# Editing a nanobody against a GNAT family N-acetyltransferase

The nanobody in this study covered a surface of a GNAT family N-acetyltransferase formed by helical segments and neighboring loops, where exposed nonpolar side chains lay among acidic ones. All structures were computed, and every change in binding reflects a model's assessment of the predicted interface, not a measurement.

Target sequence: MNFSSFPKIKTERLLLRKIEESDAPVILYLRSDETINQFIERPENRKTKTLEQALQFITDINQDFENNKSVTWGIVYNNQPELIGTICFWNFSDNHTIAEVGYGLSPEFQNKGIMTEVLQRIIDFGFNELKLAKIEAFTHTKNENSRKLLEKCGLQFIQDRKDDDNDSNVIYEILN

Starting nanobody: EVQLVESGGGLVQAGGSLRLSCVASGITLRGNALAWYRQPPGNERDWVATIQDDFAVYADSVKGRFTVSRDNAKNTLYLQMNSLEPEDTATYYCWDNKNRIWGQGTLVTVSS

Here is the predicted structure of the unmutated complex.
């Protein structure tokens, strides 16, 4: 990754932007709500249970961006400032040709085609701007909505590969 | 019925002070992340401050002038606004981040 500034991305109705300190209440909600996070297991040192931890998370992702370790977008409607979700590329291969995508969306914005729109645009960005050869996604085997989203966006289930860190996860990928 | 009701807004001259209150009914505010937002006339709603327990965060534009606090016994969120500027003119809303509800708003007008 080599950016002179944070790569803002627009879709038909959405803006993908840098996450800022003003987003901390929404970040706390997205990362602490039991329904949103029912399929996500995090070690205690990566949990976001307090506002202070949400601010630290924002600091950490912005530092990771500056260090070329990840890029994390906040998702908003074009004409509204409030975050409705997040999407990121992270866990880049050593030569930066493979990245993992991660995402989350507030329940009230689900089932409206929003994450499909975002993920399709981010895949295009990953292939055409980041020159990725492959994008991977890890998701809980029981997270049917996430699996359907990934399949709809062209990622294919990799049956013979396991997530060494979490036996409950399955792996999806899409090749450039 | 779950409600957040703001009060304490009004007309004040630049350099003056106001204290806003936000009283909750139907929910308990203890432990929740609670925020103040403001919407200047004709503009988008802007974040002002958030508090959870004793930890508070402020927008740069209000740091040092505004203080957010709460009284769990009264189920009330407060915003102390000092050194008010005309640019602070807005309708002020409280927000309960856990329950995701807005108050009705209270208008603050700062005259020069």
């Amino acid at each position: 990754m080599n950016f002179s500034s944070f790569p803002k991305i627009k879709t038909e109705r959405l803006l993908l932007r840098k996450i800022e300190e003003s987003d901390a209440p929404v970040i706390l909600y997205l990362r602490s709500d039991e329904t949103i996070n029912q399929f996500i297991e995090r070690p205690e040192n990566r949990k976001t249970k307090t506002l202070e931890q949400a601010l630290q998370f924002i600091t950490d992702i912005n530092q990771d961006f500056e260090n070329n370790k990840s890029v994390t977008w906040g998702i908003v409607y074009n004409n509204q400032p409030e975050l409705i979700g997040t999407i990121c590329f992270w866990n880049f291969s050593d030569n930066h040709t493979i990245a993992e995508v991660g995402y989350g969306l507030s329940p009230e914005f689900q089932n409206k085609g929003i994450m499909t729109e975002v993920l399709q645009r981010i895949i295009d960005f990953g292939f055409n701007e980041l020159k990725l050869a492959k994008i991977e996604a890890f998701t809980h085997t029981k997270n049917e909505n996430s699996r359907k989203l990934l399949e709809k966006c062209g990622l294919q289930f990799i049956q013979d590969r396991k997530d060494d860190d979490n036996d409950s996860n399955v792996i999806y990928e899409i090749l450039n | 019925e779950v409600q957040l009701v703001e009060s304490g807004g009004g007309l004040v001259q630049a350099g003056g002070s106001l204290r806003l209150s936000c009283v909750a009914s139907g929910i308990t505010l203890r432990g929740n992340a609670l925020a103040w937002y403001r919407q200047p006339p004709g503009n988008e709603r802007d974040w002002v401050a958030t508090i959870q327990d004793d930890f508070a965060v402020y927008a740069d534009s209000v740091k040092g002038r505004f203080t957010v606090s709460r009284d769990n016994a009264k189920n009330t969120l407060y915003l102390q606004m000092n050194s008010l500027e005309p640019e602070d003119t807005a309708t002020y809303y409280c927000w309960d981040n856990k329950n995701r509800i807005w108050g009705q708003g209270t208008l603050v007008t700062v005259s020069s």

Residues are numbered sequentially along each chain, not by an antibody scheme. In the starting model, binder framework residue Trp47 rested against target Ser22. The binder's CDR2 lay over target Pro25, Leu51, Glu52 and Leu55, while CDR3 reached Pro25, Tyr29 and Glu108. Each step edited the best design so far, called the incumbent, and was compared with it.

## Step 1: F55N/R100D

Binder Phe55, in CDR2, lay against target Leu51, Glu52 and Leu55. Binder Arg100, in CDR3, leaned on target Tyr29 and formed a salt bridge with Glu108. Replacing them with asparagine and aspartate was predicted to impair binding severely, and the starting design remained the incumbent.

The model could not place the variant reliably, so no new contacts could be assigned. Asparagine offers little nonpolar surface to the leucines, and aspartate would bring a negative charge near a glutamate. Either could explain the loss.

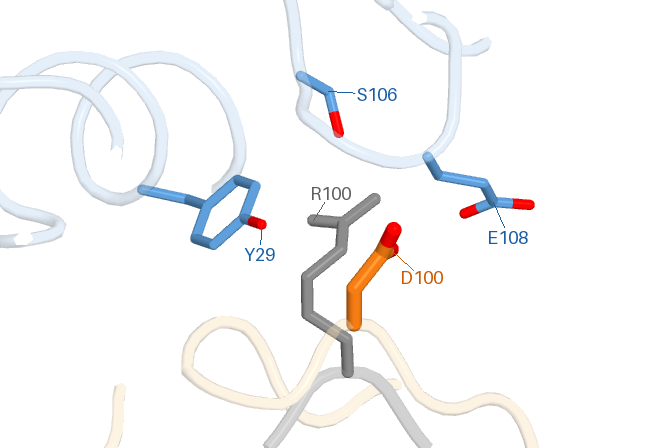
The R100D edit near target Tyr29, Ser106 and Glu108, with the old side chain in gray, the new one in orange and target residues in blue. Only one of the repeated predictions is pictured each time, with dashes for its possible hydrogen bonds; the text goes by what most predictions agree on, which may be fewer bonds.

## Step 2: F55R

Binder Phe55 was next changed alone, putting arginine where the ring had met target Leu51, Glu52 and Leu55. Computed binding went down sharply, and the edit was discarded.

The binding geometry became uncertain. Although arginine might in principle pair with Glu52, the result suggested that covering the leucines mattered more than complementing that charge.

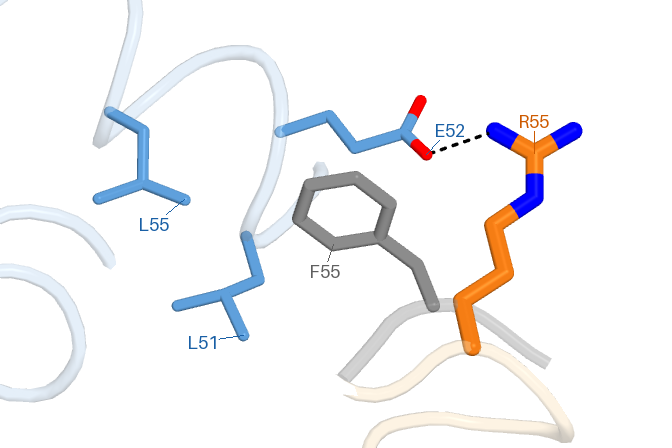
The F55R edit beside target Leu51, Glu52 and Leu55.

## Step 3: T50S/Q52A

Both edits shortened CDR2 side chains. Binder Thr50 had touched target Pro25 and Leu51, while binder Gln52 lay against Leu51 and hydrogen-bonded to its backbone. The variant ranked lower than the incumbent and was not kept.

No dependable arrangement of the complex emerged. Serine lacks threonine's methyl group and alanine cannot make glutamine's side-chain hydrogen bond, so lost packing and a lost polar anchor were both plausible causes.

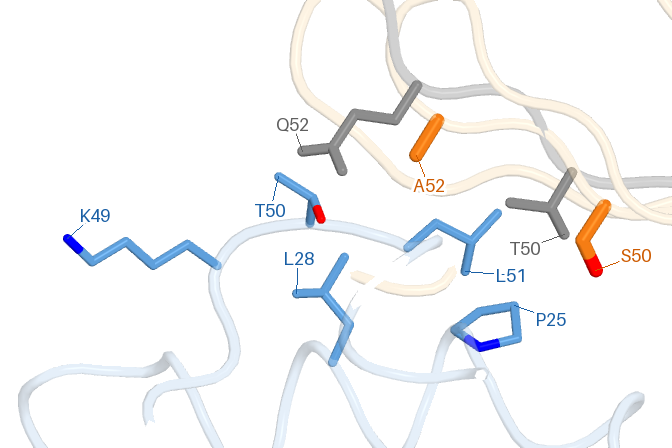
The Q52A and T50S edits with target Pro25, Leu28, Lys49, Thr50 and Leu51.

## Step 4: T50L/N97G

Binder Thr50, in contact with target Pro25 and Leu51, became leucine. Binder Asn97, a CDR3 residue that touched Pro25 and hydrogen-bonded to its backbone, became glycine. The pair was predicted to boost binding greatly, and this variant became the incumbent.

Binder Leu50 kept the contact with target Pro25 but not Leu51, and Gly97 only grazed Pro25 and Tyr29. Elsewhere, binder Ala33 gained contact with Pro25, Trp95 met both Pro25 and Val26, and Val57 lost contact with Leu51. Leucine may have suited the nonpolar proline ring, while removing the asparagine side chain may have let the binder settle closer around it. Neither edit was tested alone, so the gain belonged to the pair.

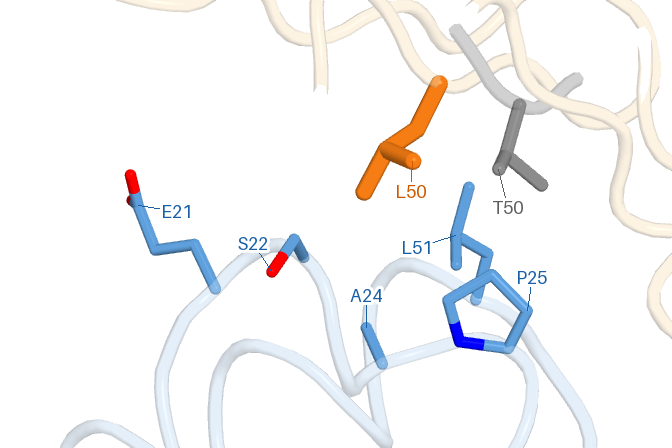
The T50L edit with target Glu21, Ser22, Ala24, Pro25 and Leu51.

## Step 5: F55V

Valine replaced binder Phe55, which still lay on target Leu51, Glu52 and Leu55. The variant ranked far below the incumbent and was set aside.

Its position on the target was poorly defined. Valine is hydrophobic but short and branched, and it probably could not span the patch that the ring had covered. Nonpolar character alone appeared insufficient here.

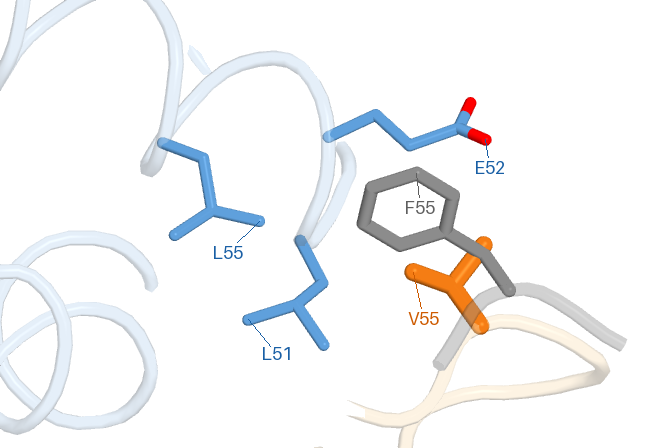
The F55V edit facing target Leu51, Glu52 and Leu55.

## Step 6: A33F

Binder Ala33, in CDR1, touched target Pro25 with its methyl group. Phenylalanine in its place was predicted to weaken binding drastically, leaving the incumbent unchanged.

The model found no convincing way to dock the variant. Since alanine already reached the proline, a phenyl ring probably had too little room and held the surfaces apart.

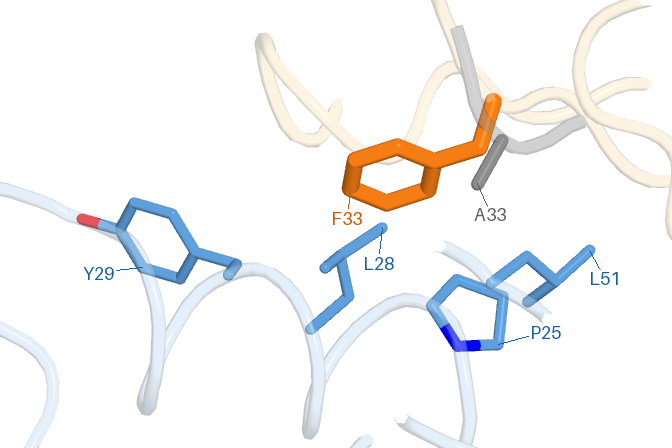
The A33F edit with target Pro25, Leu28, Tyr29 and Leu51.

## Step 7: F55M/W95R

This step exchanged two aromatic binder residues for flexible ones. Phe55 had covered target Leu51, Glu52 and Leu55, and Trp95, in CDR3, had contacted Pro25, Val26 and Glu82. Computed binding fell steeply, and neither edit was retained.

The predicted complex was too uncertain to interpret. Methionine lacks a rigid, flat face, and arginine, though complementary to Glu82, would put a charge against proline and valine. Their separate effects could not be distinguished.

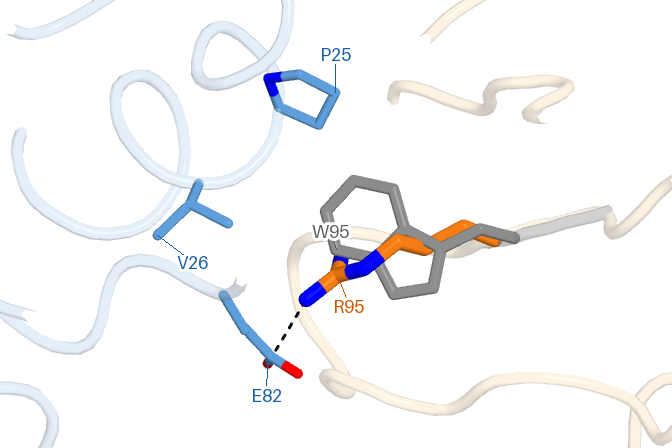
The W95R edit near target Pro25, Val26 and Glu82.

## Step 8: F55W/V57P

Tryptophan replaced binder Phe55 over target Leu51, Glu52 and Leu55, and proline replaced binder Val57, a CDR2 residue touching Leu55. Together they were predicted to diminish binding greatly, and the incumbent stood.

No trustworthy placement was obtained. The larger indole may not have fitted, or proline may have distorted the strand supporting CDR2 by restricting its backbone and removing an amide hydrogen.

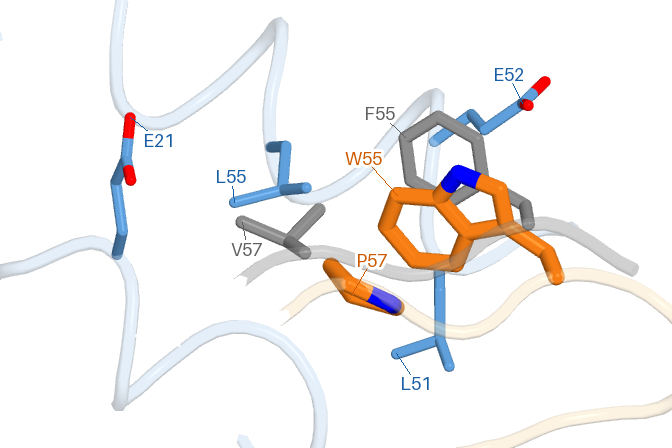
The F55W and V57P edits with target Glu21, Leu51, Glu52 and Leu55.

## Step 9: G97K/R100L

Binder Gly97, in light contact with target Pro25 and Tyr29, became lysine. Binder Arg100, which in this incumbent lay on Tyr29 and formed salt bridges with Glu82 and Glu108, became leucine. The variant ranked much lower and was dropped.

The model gave no clear binding mode. Lysine may have crowded the target helix, while leucine would have left the nearby glutamates without a polar partner.

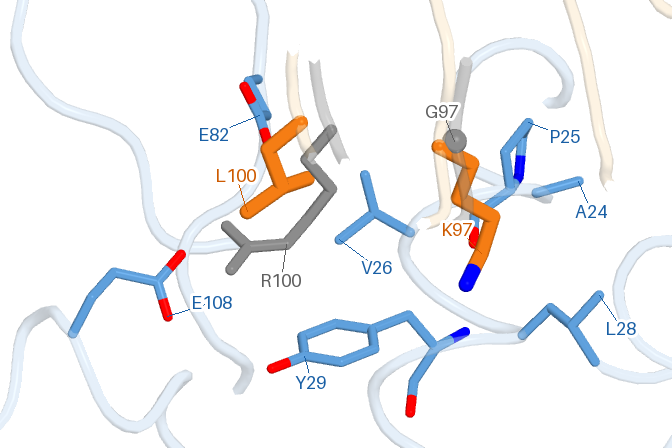
The R100L and G97K edits, with the variant laid onto the earlier design's pose, near target Pro25, Val26, Tyr29, Glu82 and Glu108.

## Step 10: L50R

Arginine was substituted for binder Leu50, which rested on target Pro25. Computed binding went down by a wide margin, so leucine stayed.

The variant's orientation could not be established. A long, charged side chain was probably ill suited to the close, nonpolar surroundings of the proline, despite the nearby target Glu21.

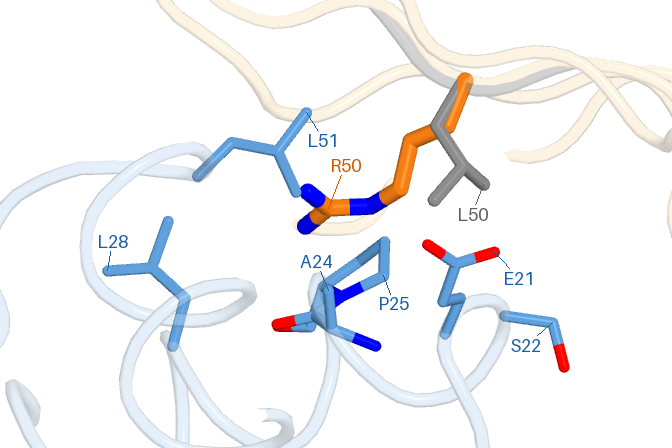
The L50R edit, with the variant laid onto the earlier design's pose, near target Glu21, Ser22, Pro25 and Leu51.

## Step 11: V57W

Binder Val57, whose contact was with target Leu55, was enlarged to tryptophan. This was predicted to impair binding heavily, and the edit was not carried forward.

Without a reliable structure, the cause could only be inferred. The bulky indole may have obstructed the approach to the target helix or displaced the neighboring binder Phe55.

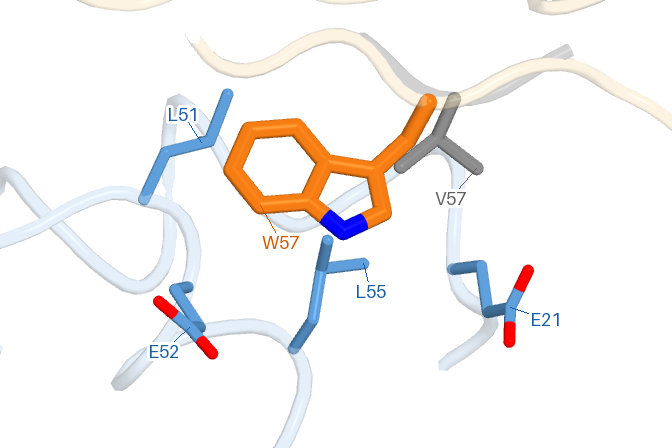
The V57W edit with target Glu21, Leu51, Glu52 and Leu55.

## Step 12: R100H

Histidine replaced binder Arg100, which had contacted target Tyr29 and paired with Glu82 and Glu108. The edit was predicted to improve binding, giving a new incumbent.

His100 hydrogen-bonded to target Glu82 and Ser106 and lay against both, as well as Glu108 and Phe109. Binder Lys98 now touched Tyr29. The salt bridges were thus dispensable in the model. A compact ring able to hydrogen-bond apparently fitted these loops better than the long cation had.

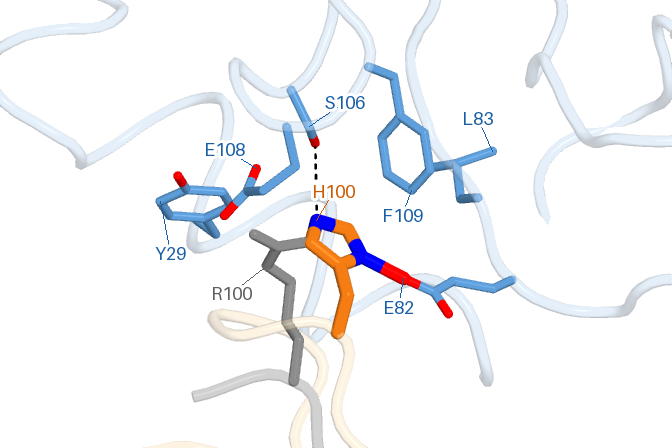
The R100H edit among target Tyr29, Glu82, Leu83, Ser106, Glu108 and Phe109.

## Step 13: K98Y

Binder Lys98, the CDR3 residue now resting on target Tyr29, was changed to tyrosine. Computed binding went down, and the incumbent was retained.

Tyr98 also contacted target Tyr29, and binder His100 gained a contact with it. These contacts did not explain the decline. A flexible, positively charged side chain may simply have suited this acidic target better.

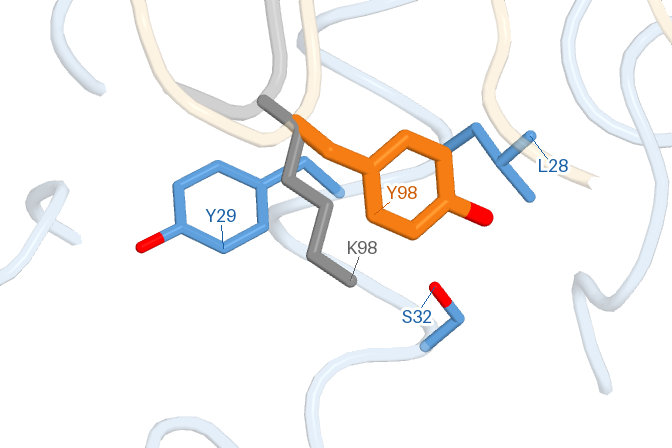
The K98Y edit beside target Leu28, Tyr29 and Ser32.

## Step 14: K98R/H100Y

Binder Lys98, against target Tyr29, became arginine. Binder His100, which touched Glu82, Ser106, Glu108 and Phe109 and hydrogen-bonded to the first two, became tyrosine. The variant ranked higher and took over as the incumbent.

Arg98 preserved the contact with target Tyr29. Tyr100 still touched histidine's partners and also reached Val26, Tyr29 and Ile84, with a hydrogen bond to the Leu83 backbone replacing the earlier ones. Binder framework residue Trp102 gained contact with Glu82. The longer ring plausibly filled the space between helix and loops more completely, although its contribution could not be separated from that of Arg98.

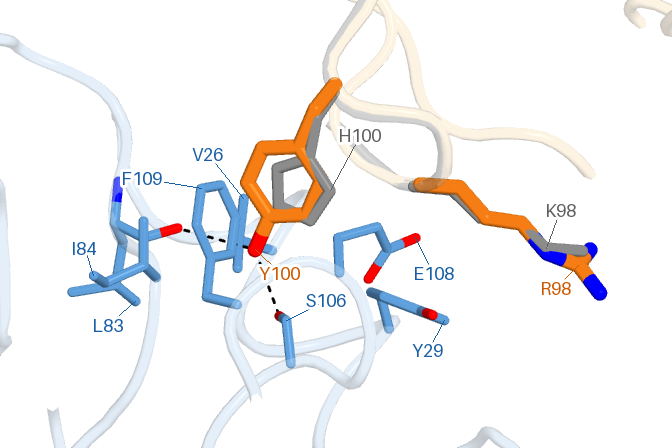
The H100Y and K98R edits with target Val26, Tyr29, Leu83, Ile84, Ser106, Glu108 and Phe109.

## Step 15: Q52Y

Binder Gln52 lay against target Thr50 and Leu51 and hydrogen-bonded to the Leu51 backbone. Changing it to tyrosine was predicted to weaken binding greatly, and glutamine was kept.

The model could not settle on a credible complex. A rigid ring was unlikely to reproduce the amide's hydrogen bond at the start of the target helix, a loss that alanine would also have incurred in step 3.

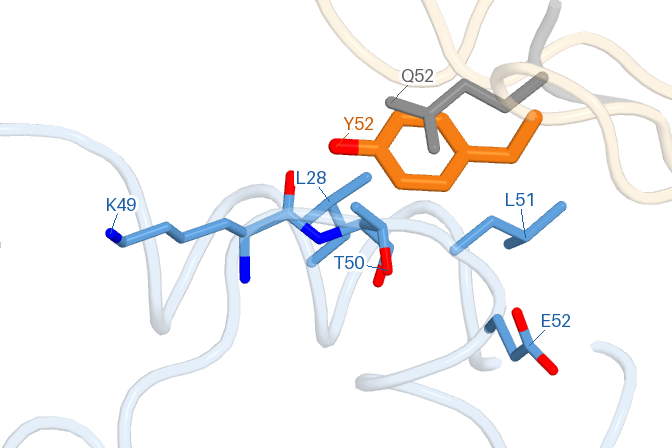
The Q52Y edit, with the variant laid onto the earlier design's pose, near target Lys49, Thr50, Leu51 and Glu52.

## Step 16: F55Y/G97N

A hydroxyl was added to binder Phe55, over target Leu51, Glu52 and Leu55. Binder Gly97, now just brushing Val26 and Tyr29, reverted to asparagine. Computed binding dropped sharply, and both edits were rejected.

The docking was again uncertain. The hydroxyl may have been poorly accommodated by the leucines, or asparagine, tolerated in the starting design, may no longer have fitted the remodelled interface.

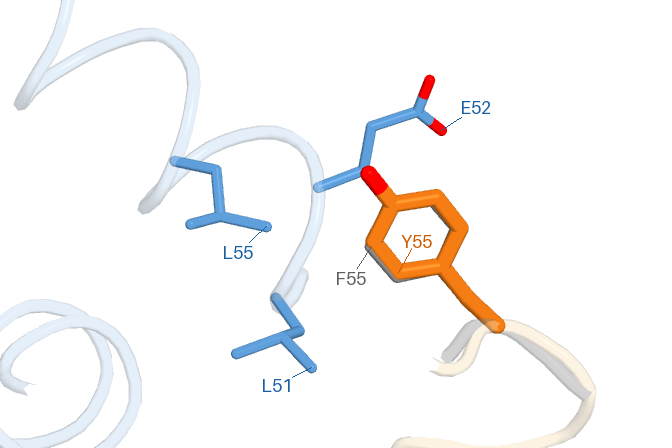
The F55Y edit next to target Leu51, Glu52 and Leu55.

## The resulting design

The best design overall came from step 14 and differed from the start by T50L/N97G/K98R/R100Y. It ranked far higher than the starting nanobody, and its interface was predicted with confidence.

Final nanobody: EVQLVESGGGLVQAGGSLRLSCVASGITLRGNALAWYRQPPGNERDWVALIQDDFAVYADSVKGRFTVSRDNAKNTLYLQMNSLEPEDTATYYCWDGRNYIWGQGTLVTVSS

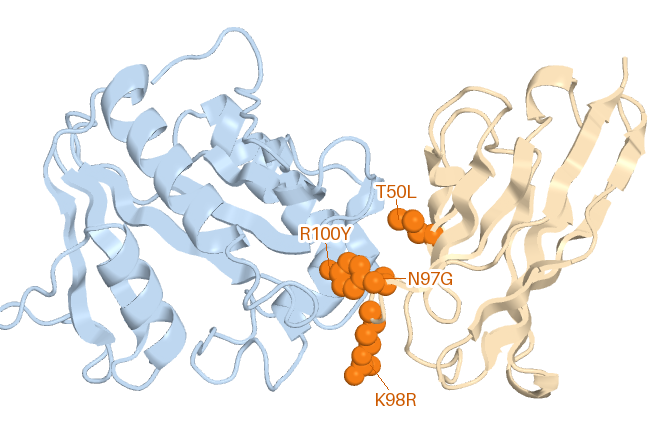
The whole final complex, with the target in pale blue, the binder in pale orange and side chains that differ from the start as orange spheres.

## What this target wants from a binder

Around target Ser22, Pro25 and Val26, the predictions favored a close nonpolar fit from binder Ala33, Trp47, Leu50 and Trp95, with glycine at 97. Bulk at 33 and arginine at 50 were strongly disfavored. The evidence for Trp95 and Gly97 came only from paired edits, and Trp47 was never varied.

At the target helix bearing Leu51 and Leu55, the predictions favored the original binder residues: Gln52 for its backbone hydrogen bond, Phe55 across the leucines and a compact Val57. Every variant that changed position 55 ranked far lower, although only arginine and valine were tested alone. Tyrosine at 52 and tryptophan at 57 were also substitutions to avoid.

Toward target Glu82, Ser106, Glu108 and Phe109, the predictions favored a hydrogen-bonding ring at binder position 100 over arginine's salt bridges, with Trp102 alongside against Pro81 and Glu82. The best combination was Tyr100 with Arg98, and a basic residue at 98 was preferred to tyrosine against target Tyr29. Variants with aspartate or leucine at 100 fared poorly, though each carried a second edit.